# A minibinder against a DUF1854 protein

The target is a DUF1854 domain-containing protein from the TACK group of archaea, and the sequence used may be just one domain of it. Its site combines loops and strands, with hydrophobic side chains lying among charged ones. All structures and binding outcomes described here are computed, not measured.

Target sequence: MNDELKAIDPKTVKVLKAGLDTVDISVNGKLYSNVIPRKPFPLSHPEVVLLCTEDGREIGVIEDCRKLDAKSRGELEKVLDVIYYIPRIKRINKIDHKEQKYVWKVEIEEGKDIEIVTWSRCVRIMPDGRIFIKDVNGHYYEVRSLSSLDLKSKILLGTMI

Starting binder, 63 residues: HFSPKMQRKIRLFRNLMKVFFKIEGRKFEKFKNIAKKLKKFLKNFPTPLPAATEEALEEVMSQ

The two are predicted to dock like this:
């Protein structure tokens, strides 16, 4: 019947309670429990939030969650950051080619060294200069920009483009 | 023939494409075959909705 996805006015949104991966939320005066927030465009438009009922029906889309009141934005972003965690690579130490896979040893901004396993075509460069690496399991890792990397890291990243 | 679950996914992808192109400032009508390409992509590559949507859009836009 009505197949259109409704645009939600951010000024009508109040996040009432946040769980680990759900929120209780008021939208235009109507109360919804156990709402599942999603990012349909987590790389290109991370500010866009899709709200779904627990049975998977779409309540609507918030086209820019940065326009929510500060408390609701904070609660919503907290839940979404858990669901859509993307570690940021500060430095690339090594990339080894093993059995048609590439094993990356990198330091993330939290200061931890991690290992990333990728296919050969794994790098996506965004128009704004952000760079994403996709691992074999479909998880993403971000480089803020080429300028955020030291020379060695730039050279190593360049071998994968 | 697609299942009711898959038909719902296709409709959601179509609606999310409208949102994406609205934000990008592009008219949806310029990409008449996008729905057909997305149906083919989704049939052969069933991934979680957010990742699948963005990847499908990039594939179509690169053509």
């Amino acid at each position: 019947m009505n197949d259109e996805l409704k645009a939600i006015d951010p000024k009508t949104v109040k996040v009432l309670k946040a769980g680990l991966d759900t929120v209780d939320i008021s939208v235009n005066g109507k109360l919804y429990s156990n709402v599942i927030p999603r990012k349909p465009f987590p790389l290109s438009h991370p500010e866009v939030v899709l709200l779904c009922t627990e049975d998977g029906r779409e309540i609507g889309v918030i086209e820019d969650c940065r326009k929510l009141d500060a408390k609701s934005r904070g609660e919503l972003e907290k839940v979404l950051d858990v669901i859509y965690y993307i570690p940021r690579i500060k430095r690339i130490n090594k990339i080894d080619h093993k059995e048609q896979k590439y094993v990356w040893k990198v330091e993330i901004e939290e200061g931890k060294d991690i290992e990333i396993v990728t296919w050969s075509r794994c790098v996506r460069i965004m128009p704004d200069g952000r760079i994403f690496i996709k691992d074999v399991n479909g998880h993403y890792y971000e480089v803020r920009s080429l300028s955020s990397l030291d020379l060695k890291s730039k050279i190593l990243l360049g071998t994968m483009i | 023939h697609f299942s009711p679950k898959m038909q719902r996914k296709i409709r959601l992808f179509r609606n999310l494409m409208k949102v994406f192109f609205k934000i990008e400032g592009r008219k949806f009508e310029k990409f008449k075959n996008i729905a057909k390409k997305l149906k083919k992509f989704l049939k052969n590559f069933p991934t979680p909705l957010p990742a699948a949507t963005e990847e499908a859009l990039e594939e179509v836009m690169s053509q």

The binder meets the site with two helices. Its Leu16 and Phe20, on the first, and Thr53 and Leu57, on the second, surround target Phe41. Each round makes replacements in the template, the best binder so far, and is judged against it.

## Round 1: Val19Glu/Glu58Arg

Binder Val19 grazes target Leu5, Phe41 and Val61, while binder Glu58 forms a salt bridge with target Arg124. Replacing both is predicted to be severely damaging, and no reliable pose emerges. Glutamate would bring charge into hydrophobic surroundings, and arginine would face another arginine, so either could be responsible.

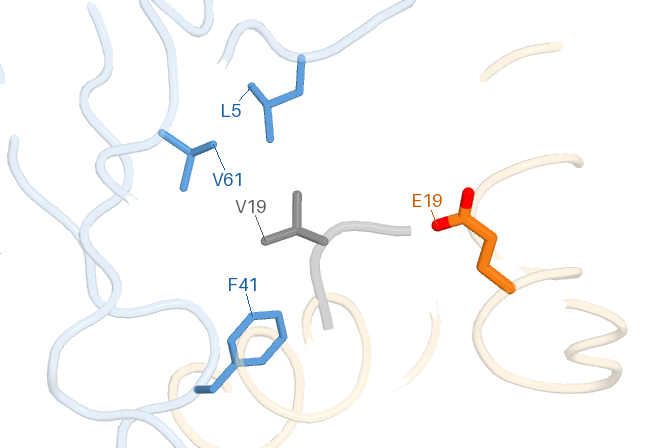
Val19Glu with target Leu5, Phe41 and Val61; in the close-ups, old side chains are gray, new ones orange and target residues blue. In every panel, a dashed line is a polar contact in that particular model; the text counts only contacts that most of the models share.

## Round 2: Arg8Ile/Arg14Gln/Lys22Met

In the first helix, Arg8 hydrogen-bonds to the backbone of target Gly56, Arg14 brushes target Asp3, and Lys22 pairs with target Glu63. The replacements are expected to hurt badly. The binder can no longer be placed with confidence, perhaps because three positive charges disappear from a helix facing acidic residues.

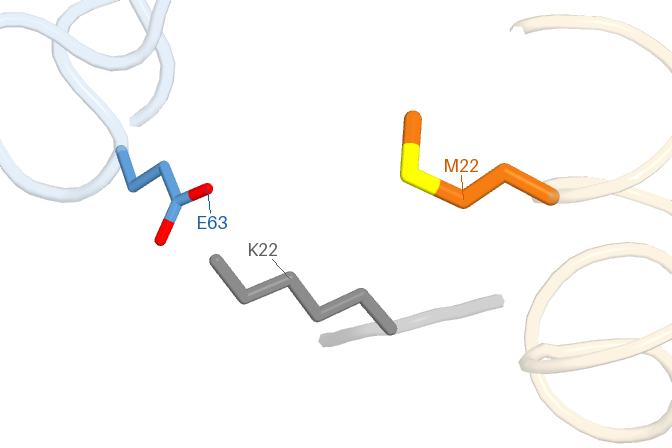
Lys22Met with target Glu63.

## Round 3: Leu12Gly/Asn15Thr

Binder Leu12 rests against target Glu58, and Asn15 lies on target Leu5 while hydrogen-bonding to the backbone of target Asp3. This pair is predicted to be damaging and leaves the pose uncertain. Glycine offers no side chain for packing, threonine may not reach the backbone partner, and neither favors a helix.

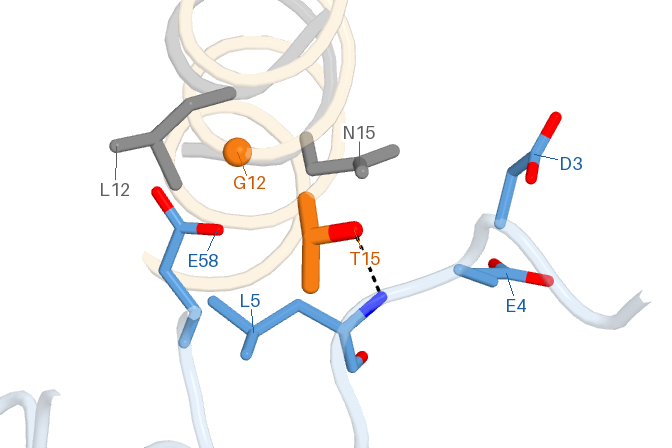
Leu12Gly and Asn15Thr with target Asp3, Glu4, Leu5 and Glu58.

## Round 4: Leu12Ala/Pro50Lys

Leu12, the binder's contact with target Glu58, now becomes alanine, and Pro50, which lies against target Tyr84, becomes lysine. The prediction is heavy damage, with no dependable pose. Alanine suits a helix but covers little surface, and the new lysine might be repelled by target Lys39.

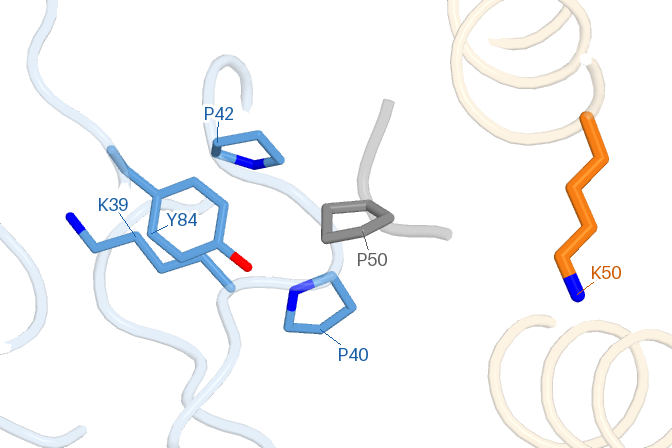
Pro50Lys with target Lys39, Pro40, Pro42 and Tyr84.

## Round 5: Lys18Glu/Ile23Leu

Binder Lys18 makes glancing contact with target Glu4, and Ile23 leans on target His45. Together the replacements are expected to hurt greatly, and no convincing complex forms. Charge reversal beside a glutamate is the more obvious suspect, although leucine's different branching could also matter.

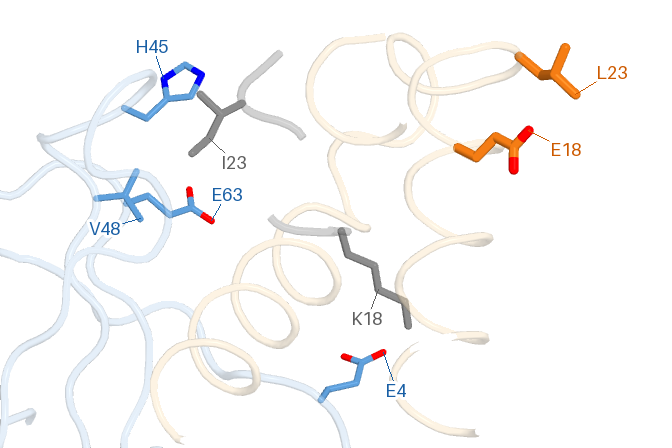
Lys18Glu and Ile23Leu with target Glu4, His45, Val48 and Glu63.

## Round 6: Phe20Pro/Pro48Leu

Binder Phe20 packs against target Phe41 and His45, whereas Pro48 has no lasting partner. The result is predicted to be very damaging, with the pose unresolved. Proline at position 20 removes an aromatic contact and, lacking a backbone amide hydrogen, probably disrupts the first helix.

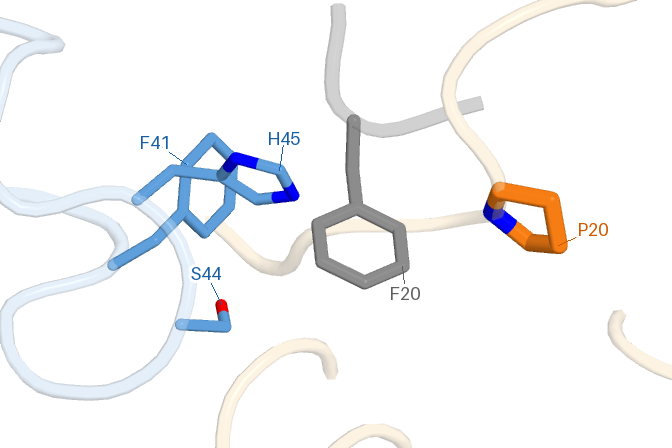
Phe20Pro with target Phe41, Ser44 and His45.

## Round 7: Arg14Ala/Glu54Lys/Glu55Asp

Binder Arg14 only skims target Asp3. Glu54 hydrogen-bonds to the backbone of target Leu43 and Ser44 and to the serine side chain, and Glu55 engages target Lys134 and Tyr140. Changing all three is expected to hurt, and no firm pose is found. Lysine cannot accept the hydrogen bonds that a carboxylate takes from a loop, which may explain the loss.

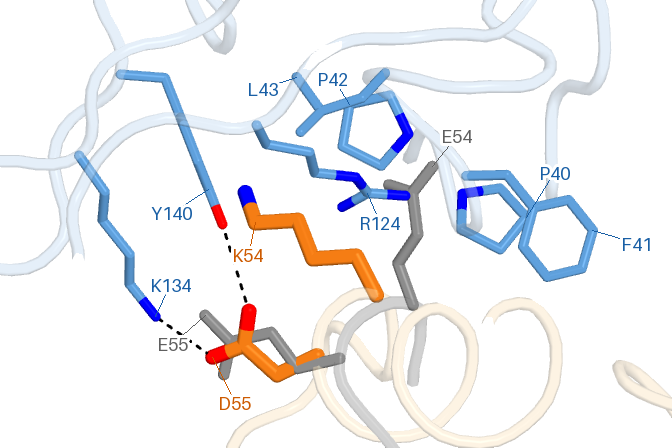
Glu54Lys and Glu55Asp with target Phe41, Leu43, Arg124, Lys134 and Tyr140.

## Round 8: Leu16Asn/Glu58Asp

Binder Leu16 sits among target Leu5, Pro40 and Phe41, and binder Glu58 pairs with target Arg124. Severe damage is predicted, and the binder finds no settled position. Asparagine would put a polar amide in a hydrophobic patch, while aspartate keeps the charge but may fall short of its partner.

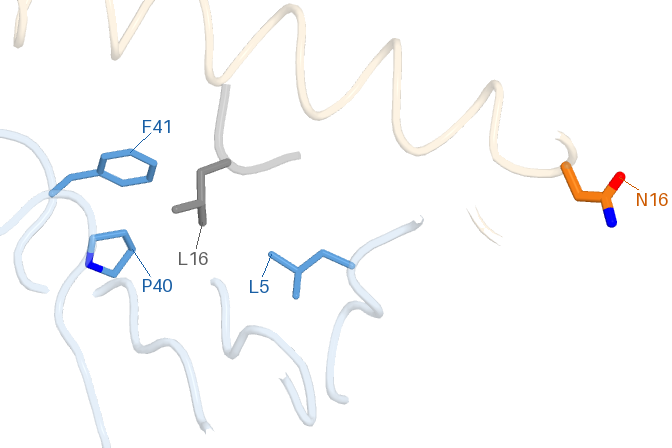
Leu16Asn with target Leu5, Pro40 and Phe41.

## Round 9: Lys22Arg/Glu55Asp/Glu59Tyr

Binder Lys22 bridges to target Glu63, Glu55 binds target Lys134 and Tyr140, and Glu59 has no steady contact. This combination is predicted to be advantageous and becomes the template.

The pose shifts. Binder Arg22 keeps the salt bridge, and Tyr59 packs against target Arg38, Pro40 and Leu50. Asp55 takes up the hydrogen bonds to target Leu43 and Ser44 first made by binder Glu54, lies against target Phe41 and Pro42, and pairs with target Arg124. Elsewhere, binder Lys18 pairs with target Glu4 and Ala51 reaches target Arg124 and Met126, while Ile23 leaves target His45.

A short carboxylate held by both a loop and an arginine, together with a ring covering new surface, plausibly accounts for the gain. Glu55Asp also appeared in round 7, so its value seems to depend on the accompanying replacements.

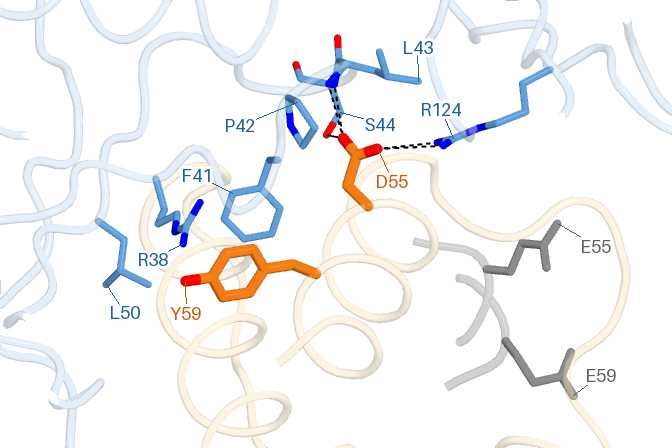
Glu55Asp and Glu59Tyr with target Arg38, Phe41, Pro42, Leu43, Ser44, Leu50 and Arg124.

## Round 10: Leu12Ala/Phe20Val

Binder Leu12 still touches target Glu58, and Phe20 still meets target Phe41 and His45. Shrinking both is expected to hurt substantially and yields no trustworthy pose. Lost packing along the first helix is the likely cause. Every smaller residue tried at either position accompanies a predicted loss, though none is tested alone.

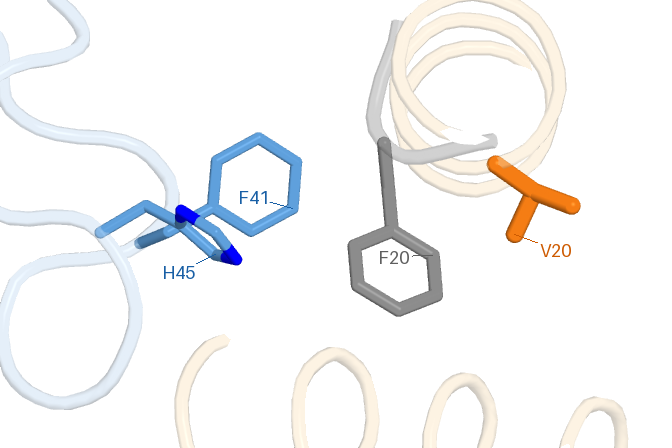
Phe20Val with target Phe41 and His45.

## Round 11: Pro48Ile/Ala51Ser

In the second helix, Pro48 makes no stable contact, while Ala51 touches target Met126 and hydrogen-bonds through its backbone to target Arg124. These replacements are expected to help, and both are carried forward.

Binder Ile48 now reaches target Ser44 and Pro127. Ser51 keeps alanine's contacts and adds a side-chain hydrogen bond to target Arg124, apparently because a hydroxyl supplies an acceptor with little extra bulk. The first helix gains too: Arg14 pairs with target Asp3, and Val19 and Arg26 meet target Glu63. The credit cannot be divided between the two replacements.

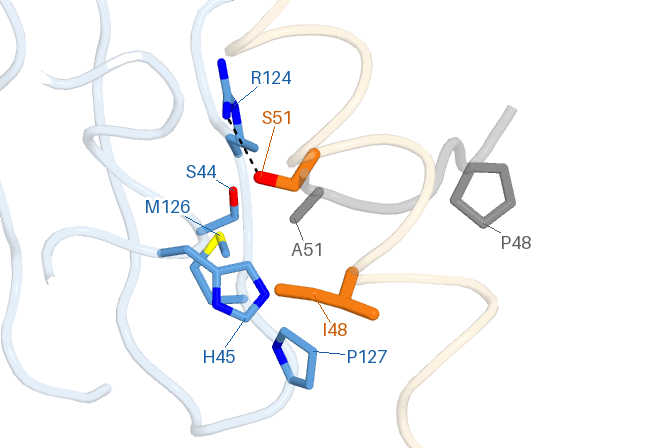
Pro48Ile and Ala51Ser with target Ser44, His45, Arg124, Met126 and Pro127.

## Round 12: Ala56Gly/Glu58Arg

Binder Ala56 packs against target Phe41. In the current pose, binder Glu58 forms a salt bridge with target Lys134 and a hydrogen bond with target Tyr140. Replacing them is predicted to be highly damaging.

Binder Gly56 scarcely reaches target Pro40 and Phe41. Arg58 still bonds to the tyrosine but puts positive charge beside the lysine. A few contacts form elsewhere, while binder Val19 and Arg26 lose target Glu63. Repulsion and the missing methyl group probably both contribute.

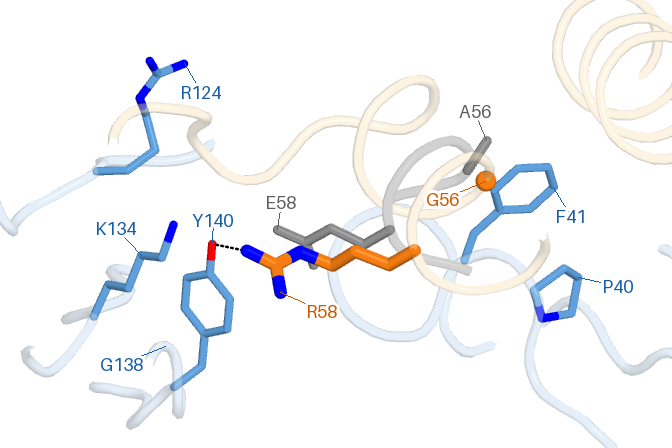
Ala56Gly and Glu58Arg with target Pro40, Phe41, Arg124, Lys134 and Tyr140.

## Round 13: Phe20Tyr/Glu58Ser

Binder Phe20 contacts target Phe41 and His45, and binder Glu58 holds target Lys134 and Tyr140. The pair of replacements is expected to hurt considerably. Tyr20 preserves the ring's contacts, but Ser58 hardly reaches either partner, and binder Val19, Thr47 and Ile48 each lose a contact. The missing salt bridge is the simplest explanation, although a cost from tyrosine's hydroxyl is not excluded.

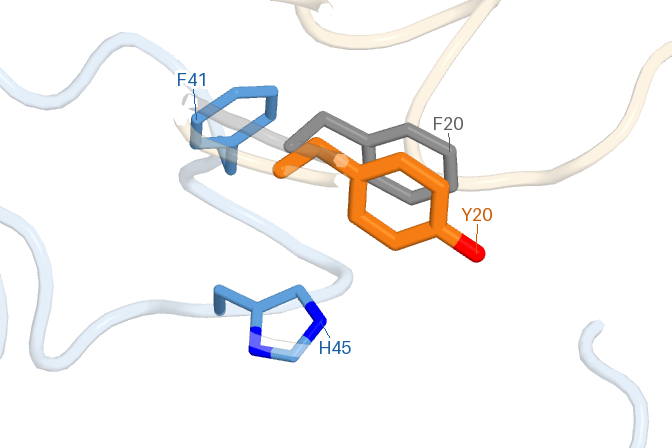
Phe20Tyr with target Phe41 and His45.

## Round 14: Ala35Lys/Asn44Asp

Binder Ala35 has no regular contact with the target, and Asn44 lies against target Pro127. The change is predicted to be advantageous, and the template takes both replacements. Lys35 remains free, Asp44 keeps the proline contact, and binder Arg8 and Arg14 lose their bonds to target Gly56 and Asp3. These contacts do not explain the improvement.

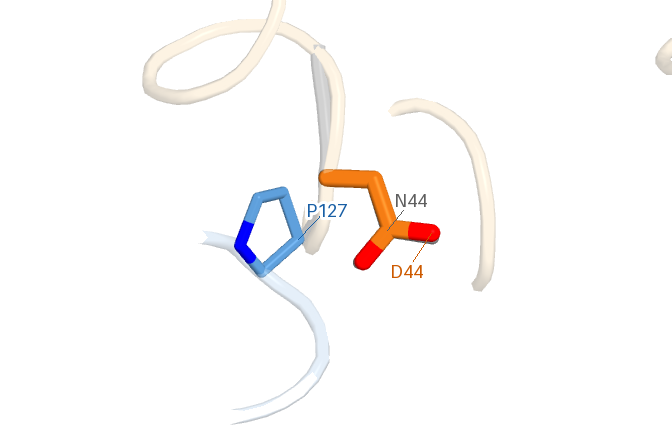
Asn44Asp with target Pro127.

## Round 15: Leu42Lys/Pro50Glu

Neither Leu42 nor Pro50 of the binder touches the target consistently in this template. Their replacement is expected to help and is retained. The new side chains find no steady partners either, and binder Thr47, Ile48 and Ser51 each give up a contact. The benefit may lie within the binder, since glutamate generally suits a helix better than proline and lysine tolerates solvent better than leucine.

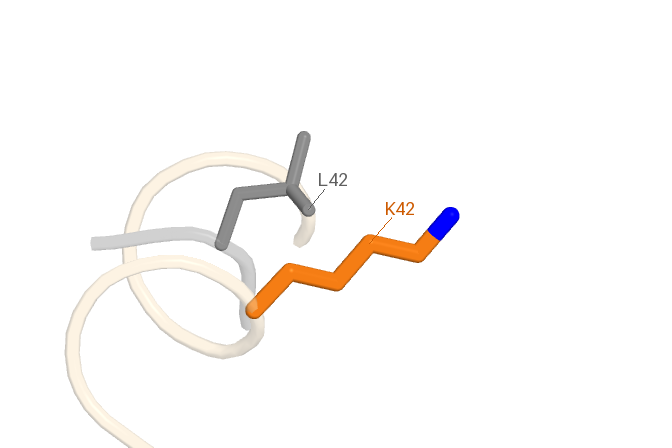
Leu42Lys, with no target residue close enough to be drawn.

## Round 16: Ile48Thr/Ser51Asn

Binder Ile48 rests on target Pro127, while Ser51 hydrogen-bonds to target Arg124 and touches Met126. This variant is predicted to be strongly damaging and has no clear pose. Threonine offers less hydrophobic surface, and asparagine may crowd a space that accommodates alanine or serine.

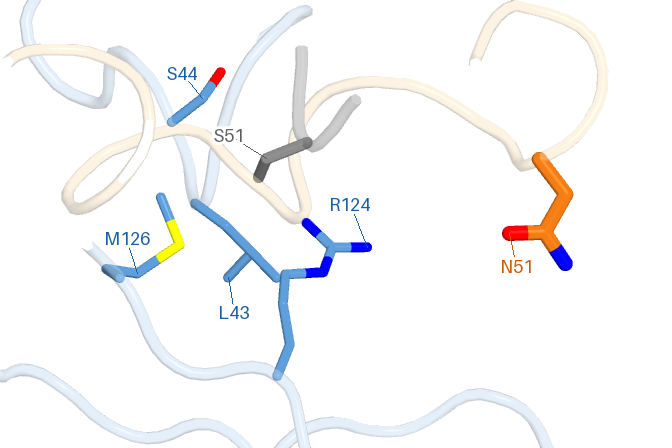
Ser51Asn with target Leu43, Ser44, Arg124 and Met126.

## Round 17: Arg22Glu/Tyr59Gln

Binder Arg22 pairs with target Glu63, and Tyr59 covers target Arg38, Pro40 and Leu50. Replacing the two is expected to hurt sharply, with no credible pose remaining. Glutamate would turn attraction into repulsion, and glutamine lacks the broad face of a ring.

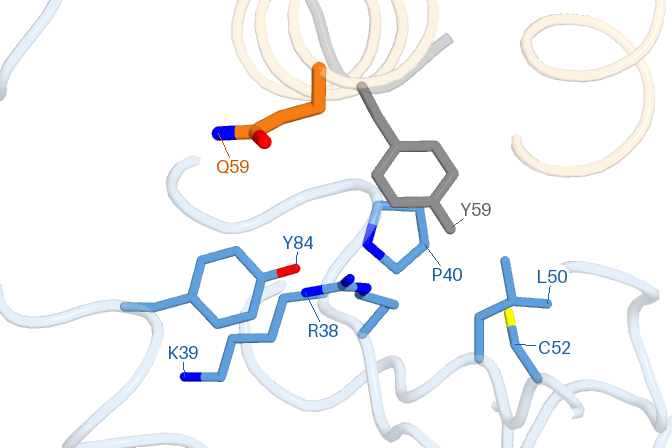
Tyr59Gln with target Arg38, Lys39, Pro40, Leu50, Cys52 and Tyr84.

## Round 18: Glu58Leu/Tyr59Val

Binder Glu58 engages target Lys134 and Tyr140, next to Tyr59 on target Arg38, Pro40 and Leu50. The two aliphatic replacements are predicted to do major damage. Leu58 has no steady partner, Val59 reaches only the proline, and binder Ile23 and Glu54 lose packing against target Glu63 and Arg124, respectively. Hydrophobicity alone seems unable to substitute for charge at one position and reach at the other.

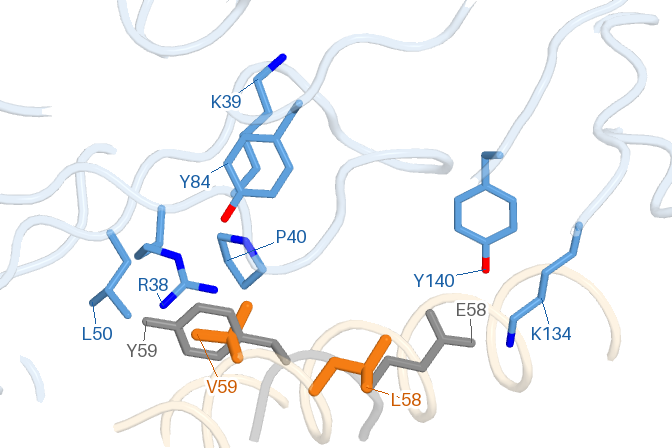
Glu58Leu and Tyr59Val with target Arg38, Pro40, Leu50, Lys134 and Tyr140.

## The final design

The best design is the template from round 15, carrying Lys22Arg/Ala35Lys/Leu42Lys/Asn44Asp/Pro48Ile/Pro50Glu/Ala51Ser/Glu55Asp/Glu59Tyr. It is predicted to be far better than the starting binder, and its interface is modelled with confidence.

Final sequence: HFSPKMQRKIRLFRNLMKVFFRIEGRKFEKFKNIKKKLKKFKKDFPTILESATEDALEYVMSQ

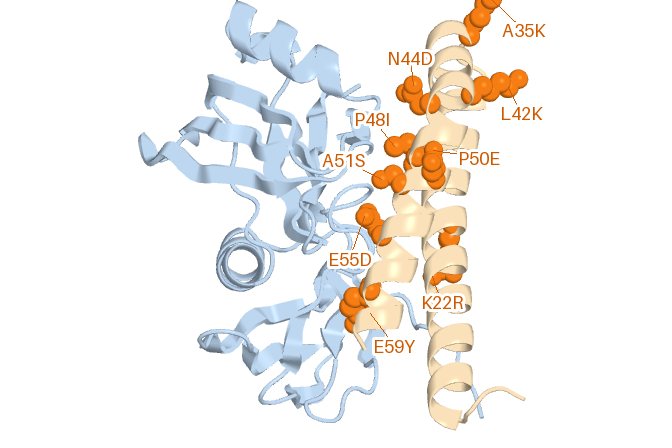
The final complex, with the target pale blue, the binder pale orange and side chains that differ from the start as orange spheres.

## What the target wants from a binder

Because replacements always come in groups, each preference is an inference. The predictions favor a hydrophobic center over target Leu5, Pro40 and Phe41, supplied by binder Leu16, Phe20, Ala52 and Ala56, with Leu12 and Val19 alongside. At the margins, they favor a large aromatic residue at binder position 59 and a hydrophobic one at 48.

Around this center, the favored charges differ between helices. The first presents Arg11, Arg22 and Arg26 to target Asp3 and Glu63, with Asn15 bonding to the target backbone. The second presents Asp55 to the target's Leu43–Ser44 loop and Arg124, supported by Glu54 and a small Ser51. Binder Glu58 reaches target Lys134 and Tyr140, and every variant that replaces it is predicted to be much worse.

The predictions argue against reversing or removing these charges, shrinking the packing residues or making them polar, and putting proline or glycine into the contacting parts of the helices.